Nanobody edits against an MSBL1 Peptidase A2 domain-containing protein, and what each does at the interface

The target is the Peptidase A2 domain-containing protein from candidate division MSBL1, and the sequence used here may be just one domain of it. The A2 family takes in the retropepsin-like aspartic proteases. The binder is a nanobody of 118 residues. No measured binding data enter this document: the structures and the effects of the edits alike are computed.

Target sequence: MDYDKDYFSKKPAPFLEVEISDPKSIQTTSEDAILDSGSFISTIPPHIAEELPLTIRGNPIPIYGELKETVYVCLSFLEFSFYKRIALWKLPKGHAVIGRDILNELKVVLDGKNFNFEIIDC

Starting nanobody sequence: QVKLEESGGGLVQAGGSLRLSCAASGSVSAIDFTGWFRQAPGKEREFVADILSEDGRTYYADSVKGRFTIYRDNYKNTVYLQMNSLKPEDTAVYYCNAFSGRLNGIYWGQGTQVTVSS

A model of the two together, with the target as the first chain:
């Protein structure tokens, strides 16, 4: 018997659309990103780096025992822009991750009771 | 904050050489990479080369590979661009830039003119 399931009926999670660009150009692309305080670094799917394109730079970093290539990006959402070195990581759902490298510069309120969240400037 | 100061531009004949310098000051330990872009009249600013602070790995635009060499002097906090076999199409304003994830920013110099006469 097949499941008929959508994302929000399983375990709703805080997602928002982010814009990703080479930090030295105006070309951007968009991707959905999960807020994940369990991740020490932000990530984007590798196909985003091909679309822009981005240059892979620096030594790969270990994430859960696997070496991941890194890129330098401008990552923007709402009124915020972040210039960060992030990892390329292909997750099953094809989404990006906003990790603690960005989250530690923000105040975020998660309201799991109402399945919403707020990002506050201060 | 990071401040970048370019020098070494000028007029040179085709086939000649120049060395550009980019001296960094301020929070220089926070720089992830330093490099060069150039902008010719009527064209978009284009990547030339950069060098990573972490391991000294270098990257070059295809148009300059084999002719230009980027390197750094960590004691002087200065990045150099050695430009050999210069062509008239290398004529541009050359901009130093630096990227810092720690400072959440990109920094640019004022630019230095390079003119290659035929």
């Amino acid at each position: 018997m097949d499941y008929d399931k959508d994302y929000f009926s399983k375990k709703p999670a805080p997602f928002l659309e982010v814009e990703i660009s080479d930090p030295k150009s105006i070309q951007t692309t968009s991707e959905d990103a999960i807020l994940d305080s369990g991740s020490f670094i932000s990530t984007i799917p590798p196909h985003i780096a091909e679309e822009l394109p981005l240059t892979i730079r620096g030594n790969p970093i270990p994430i859960y025992g696997e070496l991941k290539e890194t890129v330098y990006v401008c990552l923007s959402f709402l009124e915020f822009s972040f210039y960060k070195r992030i990892a390329l990581w292909k997750l099953p759902k094809g989404h990006a991750v906003i990790g603690r490298d960005i989250l530690n510069e923000l105040k975020v309120v998660l309201d799991g009771k109402n399945f919403n969240f707020e990002i506050i400037d201060c | 904050q990071v401040k970048l100061e370019e020098s070494g531009g000028g007029l040179v004949q085709a086939g000649g050489s120049l060395r550009l310098s980019c001296a960094a000051s301020g929070s220089v330990s926070a720089i992830d990479f330093t490099g060069w872009f150039r902008q010719a009249p009527g064209k978009e600013r284009e990547f030339v080369a950069d060098i990573l602070s972490e391991d000294g790995r270098t990257y070059y635009a295809d148009s300059v590979k084999g002719r230009f060499t980027i390197y750094r002097d960590n004691y002087k906090n200065t990045v150099y661009l050695q430009m050999n076999s210069l062509k008239p199409e290398d004529t541009a304003v050359y901009y130093c830039n630096a990227f810092s994830g720690r400072l959440n920013g990109i920094y640019w110099g004022q630019g230095t003119q390079v003119t290659v006469s035929s």

Both chains are numbered sequentially from their first residue, so the nanobody numbers do not follow an antibody scheme.

The site on the target is a mix of loops and strands. One loop brings Pro23, Lys24 and Ile26, and another brings Thr55, Ile56, Arg57, Gly58 and Asn59. The strands supply Tyr72, Val73 and the run Ser81, Phe82, Tyr83, Lys84 and Arg85, while Glu105 comes from a helix. In character it is a basic surface (Lys24, Arg57, Lys84, Arg85) with aromatic patches at Tyr72, Phe82 and Tyr83.

In the starting model, the nanobody's CDR1 covers target Tyr72 with Asp32 and Phe33. CDR2 works the Arg57 loop through Asp50, Leu52, Glu54, Arg57 and Tyr59. CDR3 lies along the Tyr83 strand through Phe99, Gly101, Asn104 and Ile106, and its Asn97 reaches target Lys24. This nanobody is the first parent sequence. An edit joins the parent sequence only when the variant is predicted to be better.

1. The first edit is Asn104Leu, in CDR3. As a result of Asn104Leu, predicted affinity decreases, and the parent sequence stays as it is. In the parent, Asn104 hydrogen-bonds to the backbone of target Ser81 and Tyr83 and rests against Phe82. The variant gives no pose firm enough to read new contacts from. A likely reason is polarity: leucine's side chain cannot form hydrogen bonds, so those to the strand backbone have no replacement.

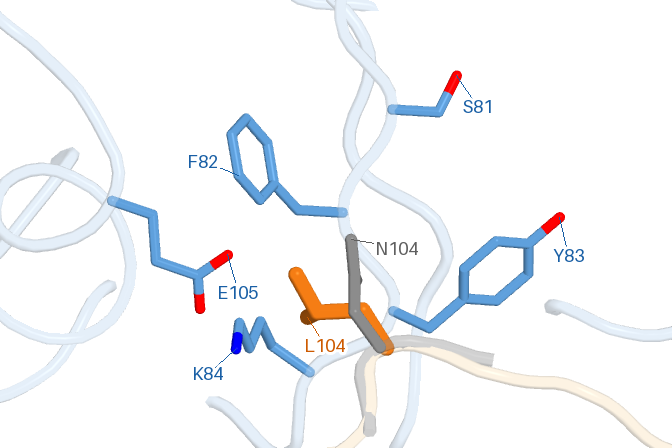
Asn104Leu, laid onto the parent pose, with target residues Ser81, Phe82, Tyr83, Lys84 and Glu105; the old side chain is gray, the new one orange and the target's residues blue. Dashes in these pictures mark polar contacts in a single prediction; some don't hold up in repeat predictions, and the text doesn't count them.

2. The next edit is Asp50Lys, in CDR2. The predicted interface for Asp50Lys against the target is likely worse than that of the parent sequence, which is kept. Asp50 forms salt bridges with target Lys24 and Arg57. The model of the variant is too uncertain to show what Lys50 does instead. Charge probably matters here, since the edit puts a positive side chain where two positive target residues had a negative partner.

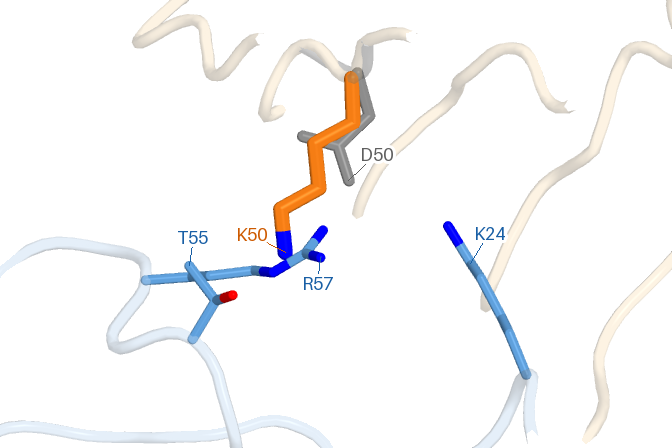
Asp50Lys, laid onto the parent pose, with target residues Lys24, Thr55 and Arg57.

3. This variant carries Phe99Tyr, in CDR3. Its binding strength seems lower than the parent's, by prediction, so Phe99 remains. Phe99 packs against four target residues: Pro23, Tyr72, Tyr83 and the chain of Lys84. No reliable pose comes back for Tyr99. The edit keeps the aromatic ring and adds a hydroxyl, so one possible reading is that extra polarity is unwelcome in a contact made largely of nonpolar surface.

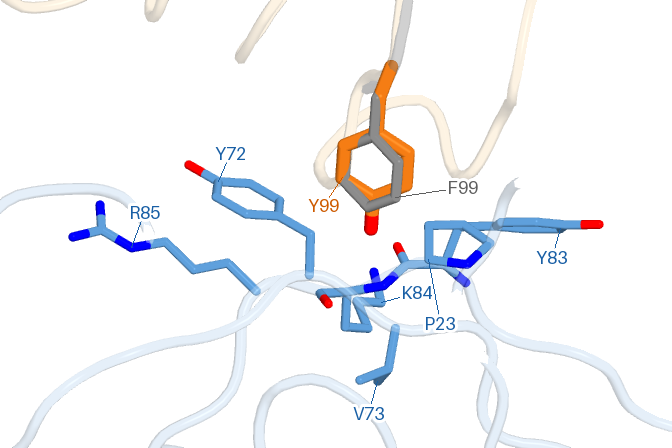
Phe99Tyr, laid onto the parent pose, with target residues Pro23, Tyr72, Val73, Tyr83, Lys84 and Arg85.

4. Two CDR3 edits come together here, Asn97Thr and Phe99Arg. The variant is annotated as affinity-lowering in the predictions, and neither edit is carried forward. In the parent, Asn97 hydrogen-bonds to and packs on target Lys24, while Phe99 covers Pro23, Tyr72, Tyr83 and Lys84. The new contacts cannot be read with confidence. Arg99 gives up the aromatic ring and brings a positive charge near Lys84, which may hurt, but the pair does not show how much of the loss belongs to either edit.

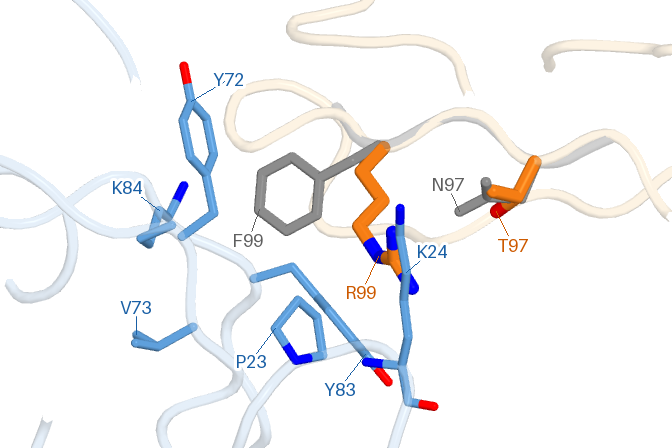
Asn97Thr and Phe99Arg, laid onto the parent pose, with target residues Pro23, Lys24, Tyr72, Val73, Tyr83 and Lys84.

5. Phe33Met in CDR1 is paired with Asp50Glu in CDR2. As a result of the two edits, affinity is predicted to decrease, and the parent sequence is unchanged. Phe33 packs on target Lys24 and Tyr72, and Asp50 bridges Lys24 and Arg57. The variant's own contacts stay unresolved. Glu50 keeps the negative charge, so a lost charge cannot be the explanation. Methionine gives up an aromatic ring and glutamate is longer than aspartate, but the pair does not say which change matters.

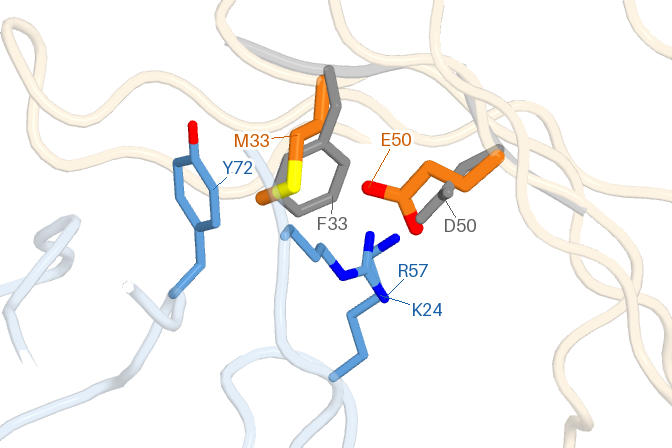
Phe33Met and Asp50Glu, laid onto the parent pose, with target residues Lys24, Arg57 and Tyr72.

6. Phe33Leu in CDR1 is joined by Asp55Gly in CDR2. The predicted interface is likely worse than that of the parent sequence, so both positions revert. Phe33 has the packing on target Lys24 and Tyr72 already described, whereas Asp55 only grazes Asn59. No dependable pose shows what Leu33 or Gly55 does. Leucine is still nonpolar, and glycine removes a side chain that was doing little, so the known contacts do not explain this result.

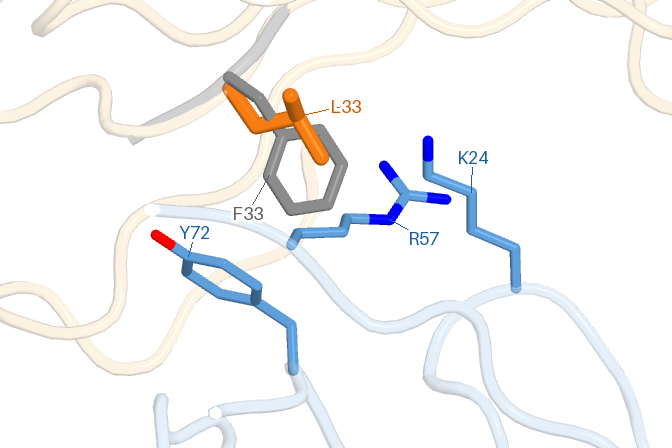
Phe33Leu, laid onto the parent pose, with target residues Lys24, Arg57 and Tyr72.

7. Gly101Lys is a single edit in CDR3. Binding strength for this variant seems lower than for the parent sequence, according to the prediction, and Gly101 stays. Gly101 has no side chain to offer; its backbone hydrogen-bonds to target Lys84. The variant's pose is too poorly defined to tell whether that bond survives. Charge offers a plausible reason, because the new lysine is placed close to Lys84, with Arg85 next along the strand.

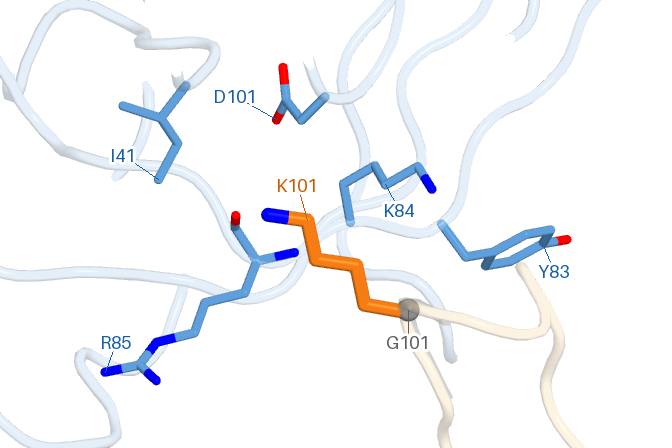
Gly101Lys, laid onto the parent pose, with target residues Tyr83, Lys84 and Arg85 among those drawn.

8. Gly101Asp and Gly105Arg, both in CDR3, are tested together. The variant is annotated as affinity-lowering, again by prediction, and is not kept. The parent has the backbone hydrogen bond from Gly101 to target Lys84, and Gly105 makes only marginal contact with Tyr83. What replaces them cannot be stated with confidence. An acid near Lys84 is reasonable on charge, while Arg105 adds a large positive group to a basic surface. That second edit may be the burden, but nothing here separates the two.

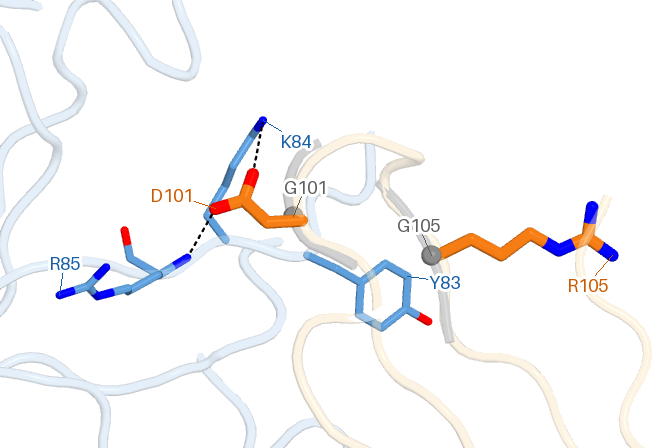
Gly101Asp and Gly105Arg, with target residues Tyr83, Lys84 and Arg85.

9. The edit is Tyr59Leu, in CDR2. As a result of Tyr59Leu, predicted affinity increases by a large margin, and the variant becomes the new parent sequence. Tyr59 packs on target Thr55 and Arg57; Leu59 keeps the packing on Thr55 but not on Arg57. Elsewhere, the nanobody's framework Phe47 now packs on target Lys24, and Asn97 loses its hydrogen bond to that same lysine. Leucine is smaller and purely nonpolar, which may suit the spot, but the contacts do not account for so large a gain.

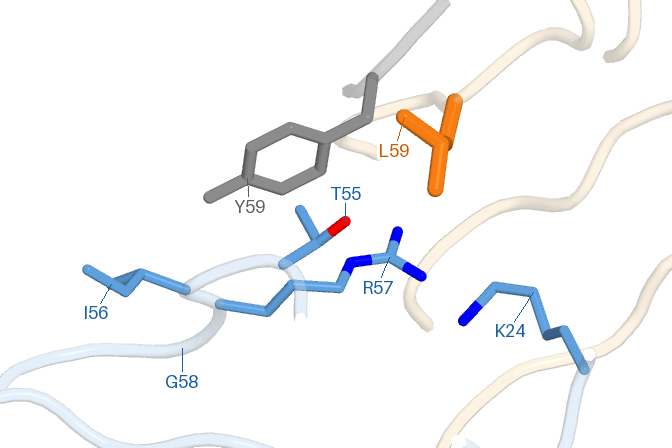
Tyr59Leu, with target residues Lys24, Thr55, Ile56, Arg57 and Gly58.

10. Gly101Met and Ile106Val, both in CDR3, are added to the Leu59 parent. The predicted interface is likely equal to that of the parent sequence, so the parent is retained. Met101 packs on target Lys84 and Arg85 but gives up the backbone hydrogen bond to Lys84. Val106 holds the contact with Tyr83 and adds Pro23. Around them, Leu59 gains Arg57 and Asn97 regains Lys24, while Asp32 loses Tyr72, Phe47 loses Lys24 and Asn104 loses Phe82. Gains and losses may simply offset each other.

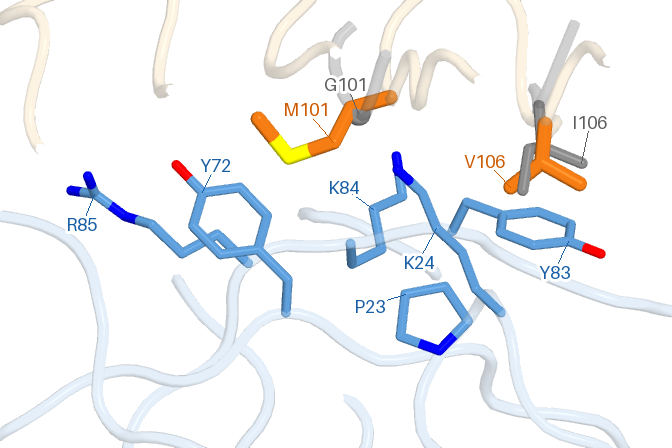
Gly101Met and Ile106Val, with target residues Pro23, Lys24, Tyr72, Tyr83, Lys84 and Arg85.

11. Asp32Trp is an edit in CDR1. Binding strength for this variant seems far lower than for the parent sequence in the prediction, so Asp32 is kept. Asp32 is a small acidic residue that packs on target Tyr72. The model does not settle on a trustworthy position for Trp32. Tryptophan could in principle stack on a tyrosine, but it is much bulkier and carries no charge, and the likeliest reading is that this part of the interface has no room for it.

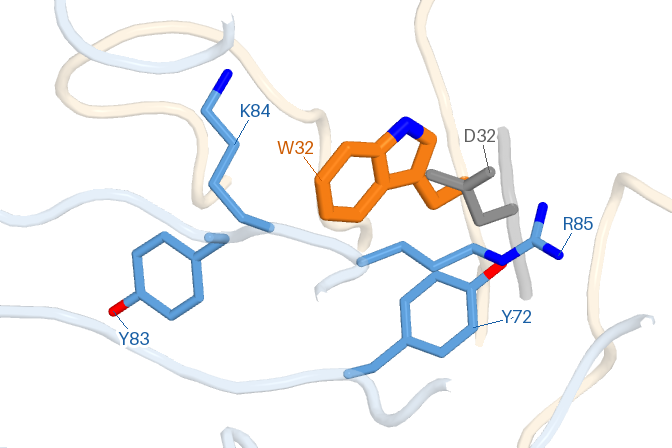
Asp32Trp, with target residues Tyr72, Tyr83, Lys84 and Arg85.

12. Arg57Glu changes the nanobody's own residue 57, in CDR2, which faces the target's Arg57. The variant is annotated as affinity-enhancing by prediction, and it becomes the parent sequence. Before the edit, the nanobody's Arg57 hydrogen-bonds through its backbone to target Arg57. Glu57 keeps that bond and adds a salt bridge to the same target residue. The inferred reason is charge: two arginines facing each other give way to an acid facing an arginine.

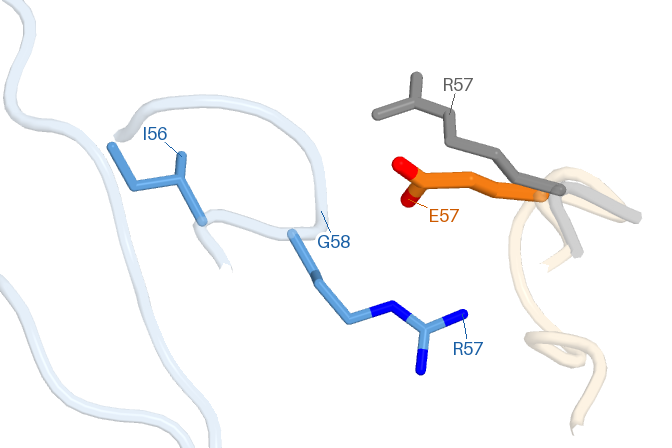
Arg57Glu on the nanobody, with target residues Ile56, Arg57 and Gly58.

13. Gly101Asp returns, this time alone and in the parent that holds Leu59 and Glu57. As a result of Gly101Asp, affinity is predicted to increase, and the edit is carried forward. The backbone hydrogen bond to target Lys84 remains. The new side chain adds a salt bridge to Lys84, packs against it, and hydrogen-bonds to the backbone of Arg85. Opposite charge is the likely benefit. The earlier pairing with Gly105Arg was predicted to be worse, but the parent also differed then, so Arg105 cannot be blamed with certainty.

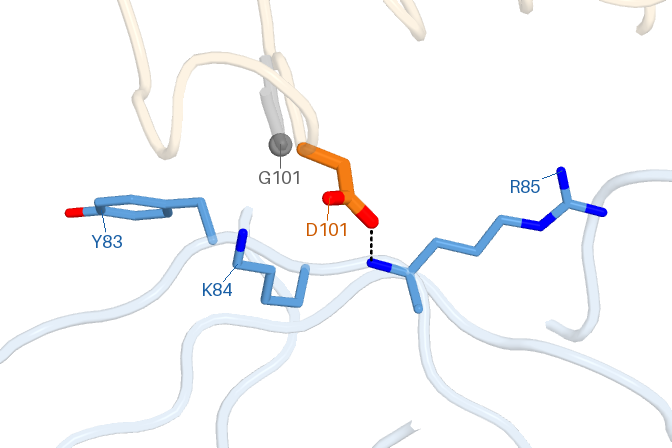
Gly101Asp, with target residues Tyr83, Lys84 and Arg85.

14. Phe33Val in CDR1 and Asp50Glu in CDR2 are tried together. The predicted interface is likely far worse than that of the parent sequence, which stays. Val33 still packs on target Tyr72. Glu50 even appears to do more than Asp50, bridging both Lys24 and Arg57 and packing on Arg57, where Asp50 bridges only Arg57 in this parent. Against that, Leu52 loses Tyr72 and Leu59 loses Lys24. Those losses may contribute, but they look small beside the size of the drop, and the two edits cannot be told apart.

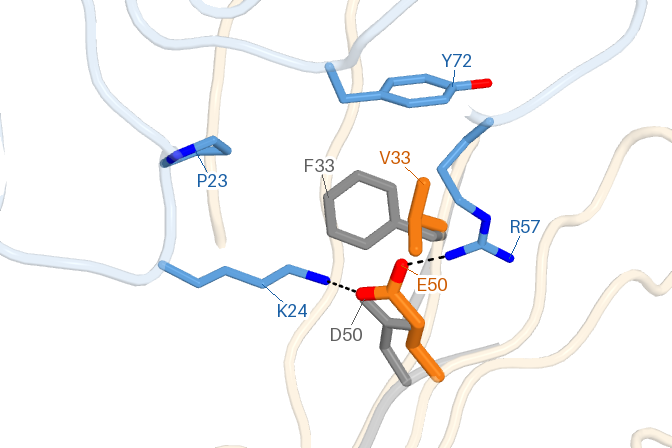
Phe33Val and Asp50Glu, with target residues Pro23, Lys24, Arg57 and Tyr72.

15. Phe99Tyr is tested again, now in the improved parent. Binding strength for the variant seems lower than for the parent sequence, as predicted before, and Phe99 stays. This time the pose is readable. Tyr99 packs on target Pro23, Tyr72 and Tyr83 and hydrogen-bonds to the backbone of Val73 and Lys84, but its packing on Lys84 is gone. Nearby, Asn104 loses a hydrogen bond to target Glu105. The hydroxyl finds partners, yet the added polarity does not seem to repay what is lost.

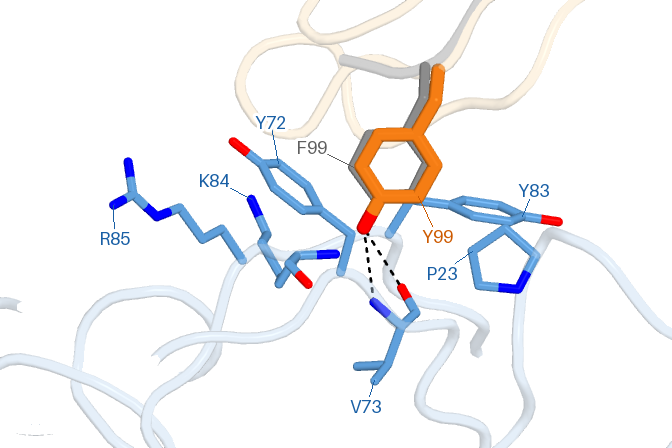
Phe99Tyr in the later parent, with target residues Pro23, Tyr72, Val73, Tyr83, Lys84 and Arg85.

16. Phe99Trp puts the largest aromatic side chain at the same CDR3 position. The variant is annotated as affinity-lowering in the predictions, and the parent sequence is retained. Trp99 packs on the same four target residues as Phe99: Pro23, Tyr72, Tyr83 and Lys84. The listed difference lies next door, where Asn104 again loses its hydrogen bond to Glu105. Size is the probable issue, with the bigger ring disturbing its surroundings while keeping its own contacts.

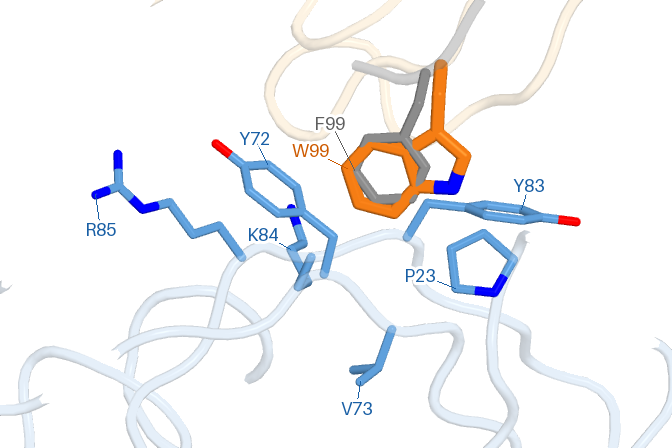
Phe99Trp, with target residues Pro23, Tyr72, Val73, Tyr83, Lys84 and Arg85.

17. Glu57Trp in CDR2 is combined with Gly105Val in CDR3. As a result of the pair, predicted affinity decreases sharply, and both edits are dropped. Glu57 holds target Arg57 through a backbone hydrogen bond and a salt bridge, while Gly105 merely brushes Tyr83. The variant yields no pose that can be trusted. Losing the acid opposite Arg57 is a plausible cause, since tryptophan cannot form a salt bridge, though a share for Val105 cannot be excluded.

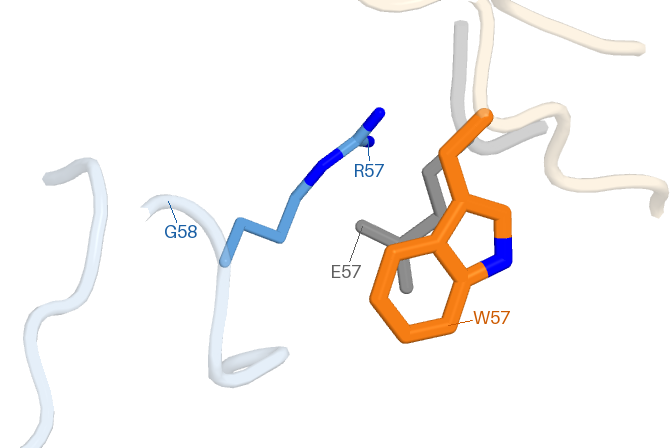
Glu57Trp, with target residues Arg57 and Gly58.

18. Phe33Leu in CDR1 comes with Asp55Asn in CDR2. The predicted interface is likely better than that of the parent sequence, and both edits are carried forward. Leu33 packs on target Tyr72, just as Phe33 does. Asn55 hydrogen-bonds to target Asn59, which Asp55 hardly contacts, and Glu57 gains a hydrogen bond to the backbone of Gly58. The new polar contacts may be the source of the gain, but the two edits are not separated. Leu33 also appeared in the weaker pair with Gly55, in a different parent.

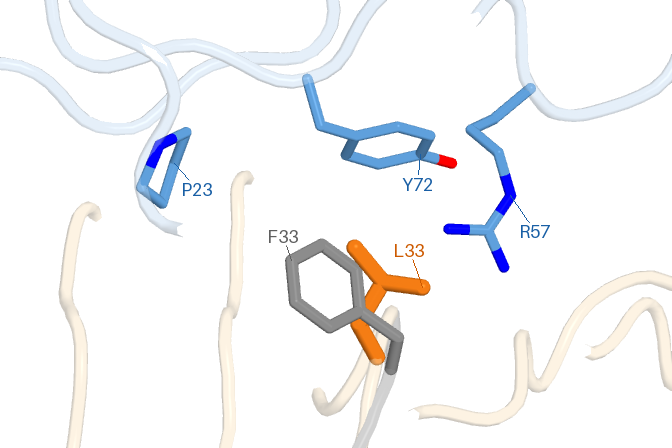
Phe33Leu, with target residues Pro23, Arg57 and Tyr72.

19. Phe99Gln replaces the CDR3 aromatic with a polar side chain. Binding strength for this variant seems far lower than for the parent sequence, by prediction, so Phe99 is kept. Phe99 packs on target Pro23, Tyr72, Val73, Tyr83 and Lys84; Gln99 is left with a hydrogen bond to the backbone of Tyr83. The whole pose shifts. Framework Phe37 and Phe47 leave Lys24, with both moving onto Tyr83 and Phe47 also reaching Pro23, and Asp32 loses Tyr72. Glutamine probably cannot replace the broad nonpolar contact of the ring.

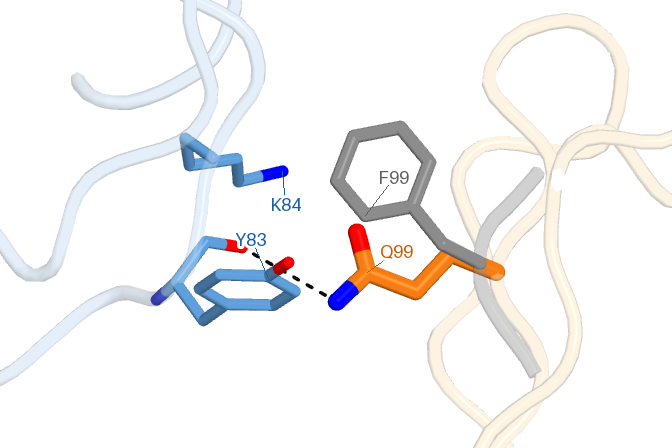
Phe99Gln, with the old binder laid onto the new pose and target residues Tyr83 and Lys84.

The overall best is therefore the variant from paragraph 18. It differs from the starting nanobody by Phe33Leu, Asp55Asn, Arg57Glu, Tyr59Leu and Gly101Asp, and it is predicted to be far better than that start, with a confidently modelled interface.

Final nanobody sequence: QVKLEESGGGLVQAGGSLRLSCAASGSVSAIDLTGWFRQAPGKEREFVADILSENGETLYADSVKGRFTIYRDNYKNTVYLQMNSLKPEDTAVYYCNAFSDRLNGIYWGQGTQVTVSS

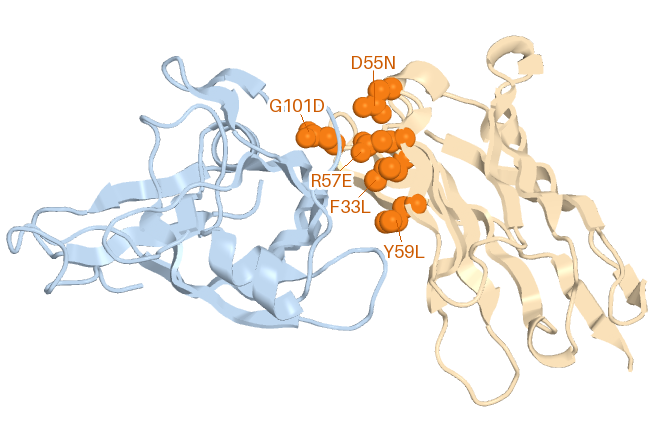
The whole final complex, with the target pale blue, the binder pale orange and the side chains that differ from the start shown as orange spheres.

What this target wants from a binder, as far as the predictions go, is acids facing its basic residues and a well-fitted nonpolar core between them. Position 99 carries that core and favors phenylalanine: tyrosine, tryptophan and glutamine are each predicted to be worse alone, and arginine is worse in a pair. Position 59 favors leucine over tyrosine, strongly, though the contacts do not say why.

For charge, the predictions favor aspartate at 101 for target Lys84, glutamate at 57 for target Arg57, and aspartate at 50, whose steady partner is also Arg57. Glutamate at 50 fares worse twice, but always beside an edit at 33, so that preference is tentative. Glu54, never varied, contacts target Asn59 and Arg85 and is sensible to keep.

Asparagine at 104 suits the strand backbone, and leucine there is predicted to be worse. Asparagine at 55 and leucine at 33 look favorable together; neither is proven alone. At 32, the small acid is favored over tryptophan.

The things to avoid are lysine at 50 or 101, where it meets the target's own positive charges, a polar or oversized replacement for Phe99, and tryptophan at 32. Tryptophan at 57 and larger residues at 105 also look unpromising, but they were tried only in pairs, so that caution is weaker.